Computed substitutions in a minibinder against a bacterial CBS domain-containing protein

The most distinctive residue of this site is a tyrosine, exposed on a target helix beside a leucine and a glutamate. Next to that helix runs a target strand with an edge open to pairing, and loops carrying lysines, an asparagine and another glutamate complete the surface. The target is a CBS domain-containing protein from bacteria; the binder is a 79-residue minibinder. All structures here are modelled, and effects on binding are judged in silico from a model's interface score, not measured. Whether any of these designs binds in reality is unknown.

Target sequence: MKQRVPVSQIMAKALIAVSTNKKLSEVNQLFIEYNIRHIPVVEAETVVGIVSSNDILKIGYGVSDLDKDALDAIYDAYKLTDVMTKNPIVVTDETSIKDVAEIFSKQQFHSLPVVNKDNELQGIVTTTDMINYLIAQY

Starting binder sequence: MKEEEKKELQERAKEYKELAKKEYGLYLEPSPLEKGGYKVIIKPLFPDDPDKPDKDNKTIFFFDTADELIEFLKKKLGR

Predicted complex (target, then binder):
Amino acid sequence: MKQRVPVSQIMAKALIAVSTNKKLSEVNQLFIEYNIRHIPVVEAETVVGIVSSNDILKIGYGVSDLDKDALDAIYDAYKLTDVMTKNPIVVTDETSIKDVAEIFSKQQFHSLPVVNKDNELQGIVTTTDMINYLIAQY
Amino acid sequence: MKEEEKKELQERAKEYKELAKKEYGLYLEPSPLEKGGYKVIIKPLFPDDPDKPDKDNKTIFFFDTADELIEFLKKKLGR
């Protein structure tokens, strides 16, 4: 019976995190360049938020035809901390995949920051990671 | 063991840390993670004080292996 696989075994996928003072245009570029959908936001080493590509997409709706400098100026009028989801639920690197799945089943978000015992960011786990783990079991 | 792994990673990354500082104005701090994997913290240097990284404006990249981290640095720095 194989039920206590820790999330740390699947979370170490390519991911990026940023600090709270990062300009929103720079965050948008990270989403585009690295083809990722979620970025944890930290103060020092502590997770304080998570931002999605959808959060940024909503800001650019209807104005995406502007040149890059104009669009970046619009993004940079927003504080990252005002756009992000604040104080997300986090899990530890010892949290089981089953427990992570239960959190996803009860909540309406698609990613969880993974932290160590000192609340320092170690990675991120997504619903896609959960699906890929399920696929790998076959 | 984590200190030894970190020292080994820092030595492998030494030339890229120097290159990033000199040519890109970036401070790089690679390190291992507690439960396997690696990260590199990238901070811009202040234009008027290139020896002092901007600790509040960082980007962190995560990797499964040290080799992936080093390959990333090569690509990012045009090597």
């Amino acid at each position: 019976m194989k039920q206590r696989v820790p999330v740390s075994q699947i979370m170490a996928k390519a991911l990026i995190a940023v600090s709270t003072n990062k300009k929103l245009s720079e965050v948008n570029q990270l989403f585009i360049e690295y083809n990722i959908r979620h970025i944890p936001v930290v103060e020092a080493e502590t997770v304080v938020g998570i931002v999605s590509s959808n959060d940024i997409l909503k800001i650019g709706y209807g104005v995406s035809d502007l040149d890059k400098d104009a669009l970046d100026a619009i993004y940079d009028a927003y504080k990252l901390t005002d756009v992000m989801t604040k104080n997300p639920i986090v899990v530890t690197d010892e949290t089981s995949i089953k427990d992570v799945a239960e959190i996803f089943s009860k909540q309406q978000f698609h990613s969880l920051p993974v932290v160590n015992k000192d609340n320092e960011l170690q990675g991120i786990v997504t619903t896609t990671d959960m699906i890929n783990y399920l696929i790998a079991q076959y | 063991m984590k200190e030894e792994e970190k020292k080994e990673l820092q030595e492998r990354a030494k030339e890229y840390k120097e290159l990033a500082k000199k040519e890109y104005g970036l401070y790089l701090e690679p390190s291992p993670l507690e439960k396997g994997g690696y990260k590199v913290i990238i901070k811009p240097l202040f234009p008027d004080d290139p020896d002092k990284p901007d600790k509040d404006n960082k980007t962190i990249f995560f990797f499964d292996t040290a080799d992936e981290l080093i390959e990333f640095l090569k690509k990012k720095l045009g090597r």

The tyrosine is target Y34, flanked by L30 and E33. In the starting model, binder F61 and F72 rest against it. Binder strand 3 (K58 to F62) pairs with the target strand L15 to S19, while K39 forms a salt bridge with target E45. This design is the first reference.

1. The first mutant carries two substitutions, L33 to A in strand 1 and N57 to H in the loop before strand 3. L33 has only a marginal contact with target Q122; N57 forms a backbone H-bond to S19 and a side-chain H-bond to K22. The mutant is far inferior by the score, and the reference stays. H57 keeps the S19 bond and reaches the backbone of N21, but no longer bonds to K22. That loss may contribute, though the shortened residue 33 cannot be excluded.

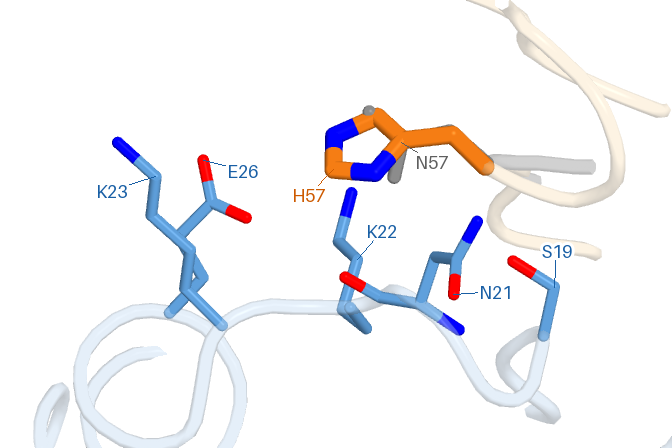
N57 to H near target S19, N21, K22, K23 and E26, with the old side chain gray, the new one orange and target residues blue. Each close-up shows one of several predicted models, with close polar atoms joined by dashes; the text counts only contacts that most of the models share.

2. Next come E34 to Q, in a loop, and I60 to V, in strand 3. E34 contacts and H-bonds to target N116 but lies near the acids D93, D118 and E120; I60 pairs with A17 through the backbone and covers it with its side chain. By the score this mutant is inferior, so the reference is kept. Q34 finds no lasting partner, and V60 keeps the pairing but not the side-chain contact. The smaller V may fill the space less well, but the two effects are not separated.

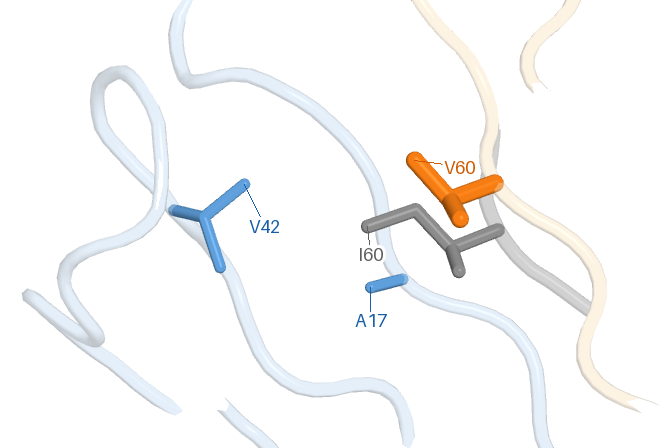
I60 to V, shown with target A17 and V42.

3. Here E34 is changed alone, to V, removing both its charge and its H-bonding ability at N116. The result is far inferior by the score, and the reference is unchanged. The model gives no reliable placement for this mutant, so there are no new contacts to read. A plausible reason is that a purely hydrophobic side chain suits these polar surroundings poorly.

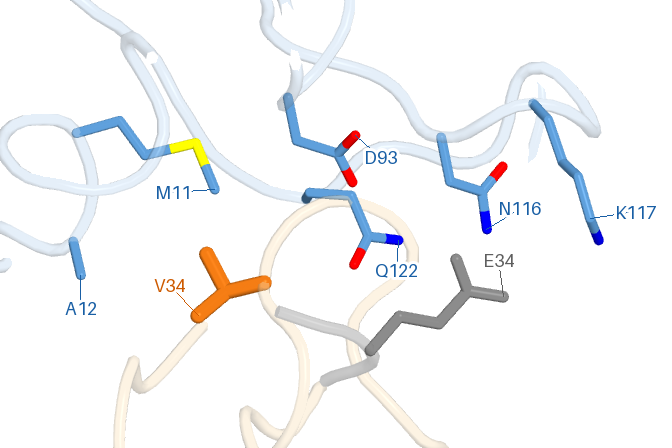
E34 to V, laid onto the earlier design's pose, with target M11, A12, D93, N116, K117 and Q122.

4. K76 to P falls in helix 2, where K76 only grazes target Y34. The score places the mutant below the reference, as inferior, and it is dropped. P76 has no lasting contact, and F72, on the same helix, loses its place against Y34. Proline fits poorly within helices, so a disturbed helix is the likely cause.

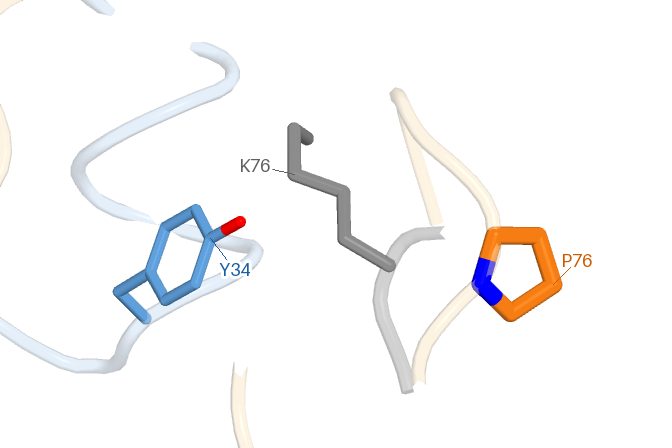
K76 to P, shown with target Y34.

5. Two substitutions are combined: E34 to K, reversing the charge near D93, D118 and E120, and F62 to P in strand 3. F62 pairs with L15 through the backbone and lies against L15, L121 and Q122. This mutant, too, is inferior by the score and is not carried forward. K34 gains no lasting contact despite the acids nearby. P62 touches A14, L15 and I16, but the backbone bond to L15 is gone, which probably weakens the strand pairing; the share owed to K34 remains open.

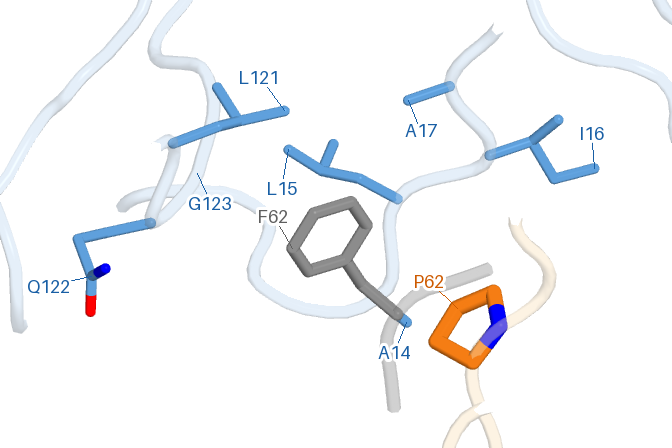
F62 to P, with target A14, L15, I16, A17, L121, Q122 and G123.

6. D56 to N is a loop substitution that removes a negative charge. D56 meets the target through a backbone H-bond to S19. The mutant is on par with the reference, which therefore stays. N56 keeps that bond and adds a contact with N21. Since the backbone makes the original bond, the side chain may matter little here.

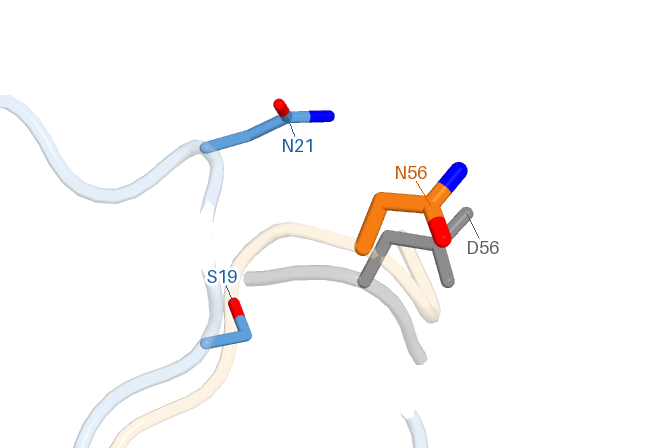
D56 to N, shown with target S19 and N21.

7. D64 to P lies in the loop after strand 3, where D64 makes slight contact with target K13. By the score, this mutant is superior and becomes the new reference. P64 makes only slight contacts, now with K13 and A14, so contacts alone hardly explain the gain. Proline's rigidity may help hold the loop in shape.

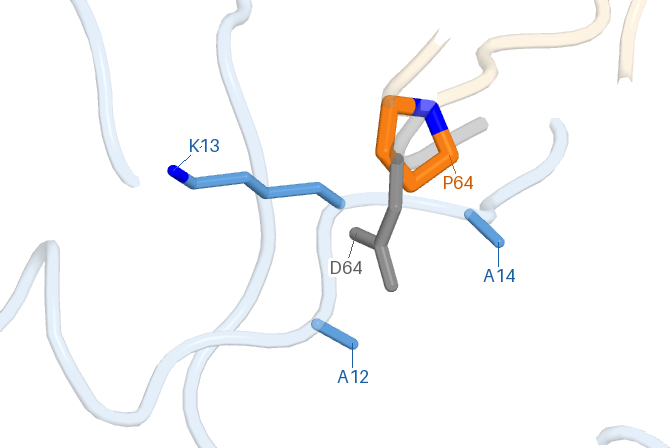
D64 to P, with target A12, K13 and A14.

8. With P64 in place, K39 in strand 2 is changed to H. K39 forms the salt bridge with target E45. The substitution proves inferior by the score, and the P64 design remains the reference. H39 has no lasting contact, and binder E34 also loses a salt bridge with target K117. Histidine is shorter than lysine and usually carries less positive charge, a likely handicap opposite E45.

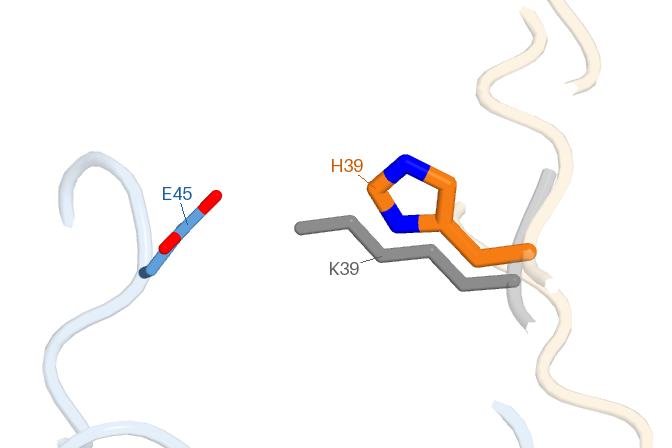
K39 to H, shown with target E45.

9. Y24 to E in helix 1 and K43 to R in strand 2 are made together; neither original residue has a lasting target contact. The double mutant is superior by the score and replaces the reference, retaining P64. The new side chains do not reach the target either. Elsewhere, N57 settles against N21, P64 against A14, and K76 forms a salt bridge with E33, while E34 loses its bridge to K117. Any benefit is presumably indirect, and it cannot be assigned to one substitution.

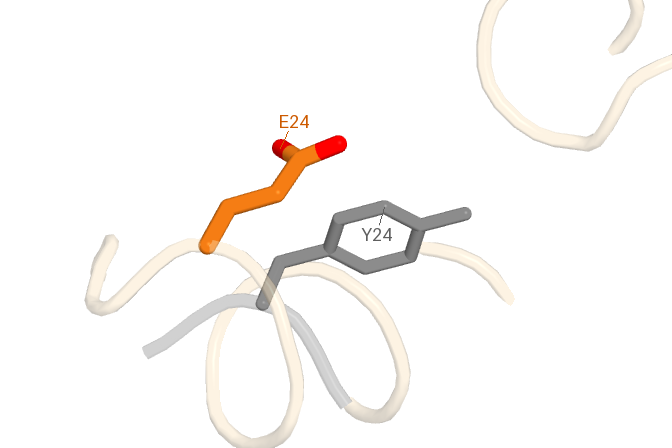
Y24 to E, with no target residue close enough to be drawn.

10. K74 to E reverses a charge on helix 2, at a position without lasting target contact. It leaves the mutant far inferior by the score, so the reference holds. E74 touches nothing on the target, but the salt bridge between K76 and E33 disappears. The added negative charge may disfavor that nearby pairing.

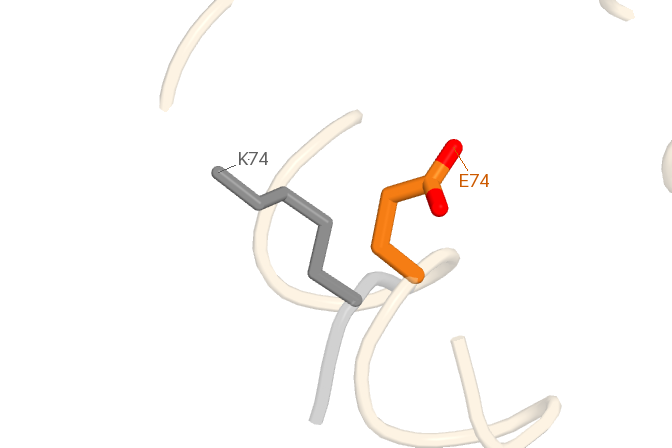
K74 to E, with no target residue close enough to be drawn.

11. N57 returns, now changed alone, to I. In the current reference N57 lies against N21 and H-bonds to K22. The score rates the mutant far inferior, and it is set aside. I57 still covers N21 but cannot H-bond through its side chain, the likeliest shortcoming. Nearby, D56 loses its bond to N21 and K58 its contact with A44.

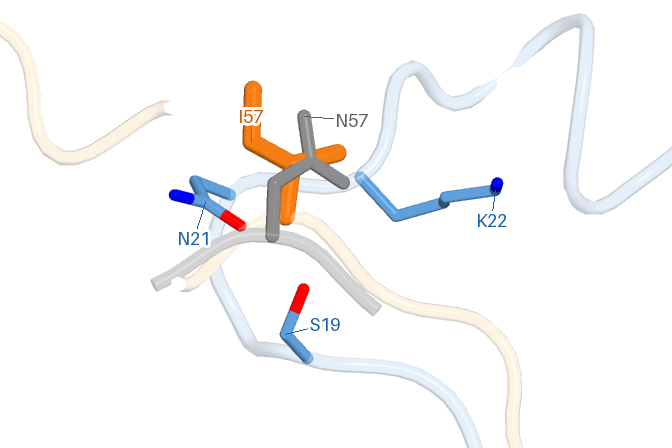
N57 to I, shown with target S19, N21 and K22.

12. K58 to H alters a busy strand 3 position: K58 pairs with S19 through the backbone, while its side chain H-bonds to the backbone of A44 and forms a salt bridge with E45. By the score the outcome is inferior, leaving the reference in place. H58 keeps the S19 and A44 bonds but not the salt bridge, and T59 loses its contact with L30. Weaker positive charge opposite E45 is a reasonable explanation.

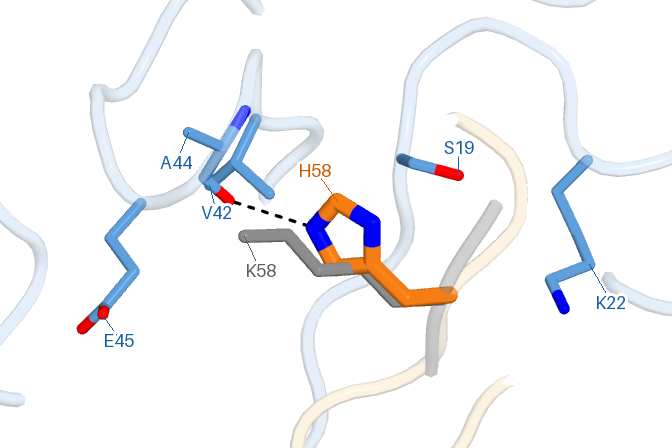
K58 to H, with target S19, K22, V42, A44 and E45.

13. P64 to E puts an acid where proline lies against K13 and A14. This mutant is far inferior by the score, and P64 is retained. E64 still touches K13 but not A14, while N57 leaves N21 and K76 loses its bridge to E33. Giving up proline's rigidity may unsettle the loop.

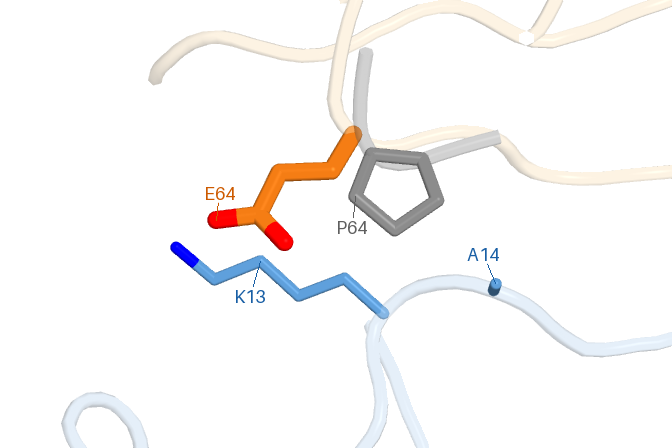
P64 to E, shown with target K13 and A14.

14. F61 to W enlarges the strand 3 ring that touches I16 and Y34. Far inferior by the score, the mutant does not displace the reference. W61 keeps I16 but loses Y34, and F72 loses Y34 as well. The larger side chain is probably too bulky for this space.

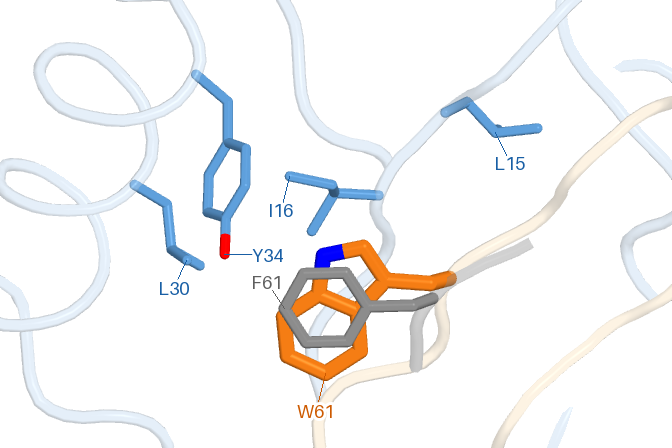
F61 to W, with target L15, I16, L30 and Y34.

15. I41 to H in strand 2, where I41 just reaches E45, is paired with P64 to M, which replaces the proline against K13 and A14. The pair is far inferior by the score; the reference stands. Without a reliable modelled placement, no contacts explain the result, and the two contributions cannot be divided.

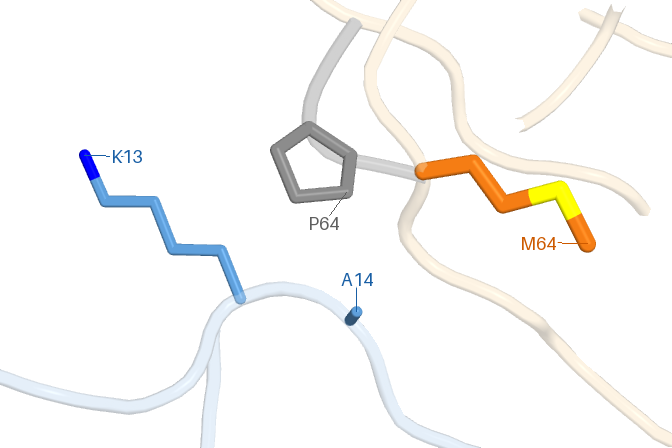
P64 to M, laid onto the earlier design's pose, with target K13 and A14.

16. I41 to G, made alone, removes the side chain that just reaches E45. The mutant is inferior by the score and the reference is kept. G41 has no lasting contact; K35 gains a salt bridge with E94, but N57 leaves N21 and K58 loses its bond to the A44 backbone. Glycine's flexibility may loosen the strand.

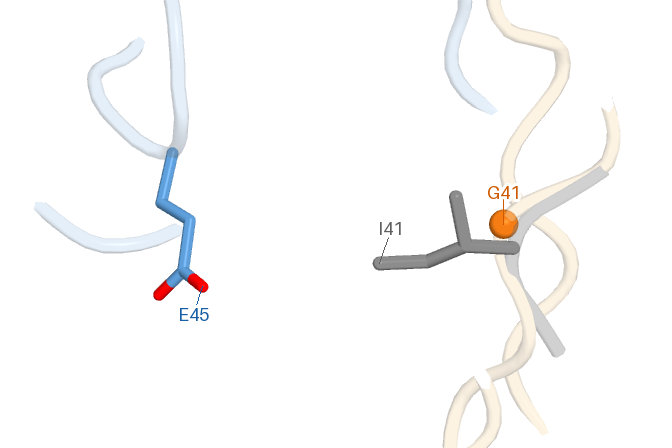
I41 to G, shown with target E45.

The overall best is therefore the mutant from paragraph 9, carrying Y24 to E, K43 to R and D64 to P. It is far superior to the starting design by the score, although its real binding is untested.

Final binder sequence: MKEEEKKELQERAKEYKELAKKEEGLYLEPSPLEKGGYKVIIRPLFPDDPDKPDKDNKTIFFFPTADELIEFLKKKLGR

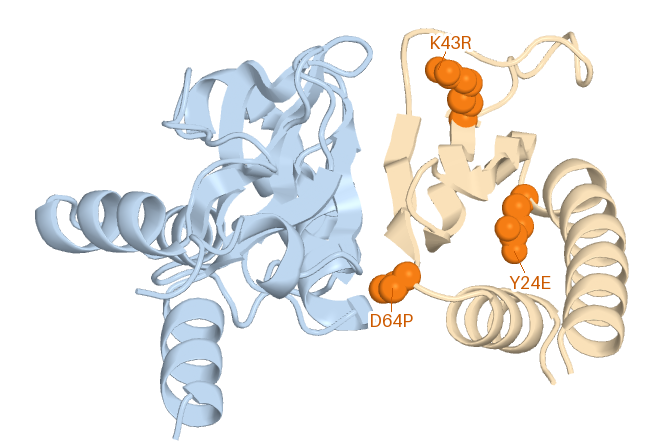
The whole final complex, with the target pale blue, the binder pale orange and the side chains that differ from the start as orange spheres.

What this target wants from a binder, as far as the predictions favor anything, is a strand laid along L15 to S19, with fitted aromatics beside it. F61 and F72 meet Y34, and tryptophan at 61 is disfavored. F62 covers L15 and L121; proline there fares poorly, though only in a pair. Lysines at 39 and 58 suit E45 better than histidine. N57 favors a polar side chain that can bond to K22, as isoleucine fails alone and histidine fails in a pair. Proline is preferred at 64 over aspartate and glutamate. On helix 2, the predictions advise against proline at 76 and a negative charge at 74. Isoleucine at 41 is favored over glycine despite its slight contact. E34 is best not replaced by valine; glutamine and lysine there remain uncertain because each came with a second substitution. Finally, residues far from the target deserve attention, since the changes at 24 and 43 help as a pair for reasons the contacts do not reveal.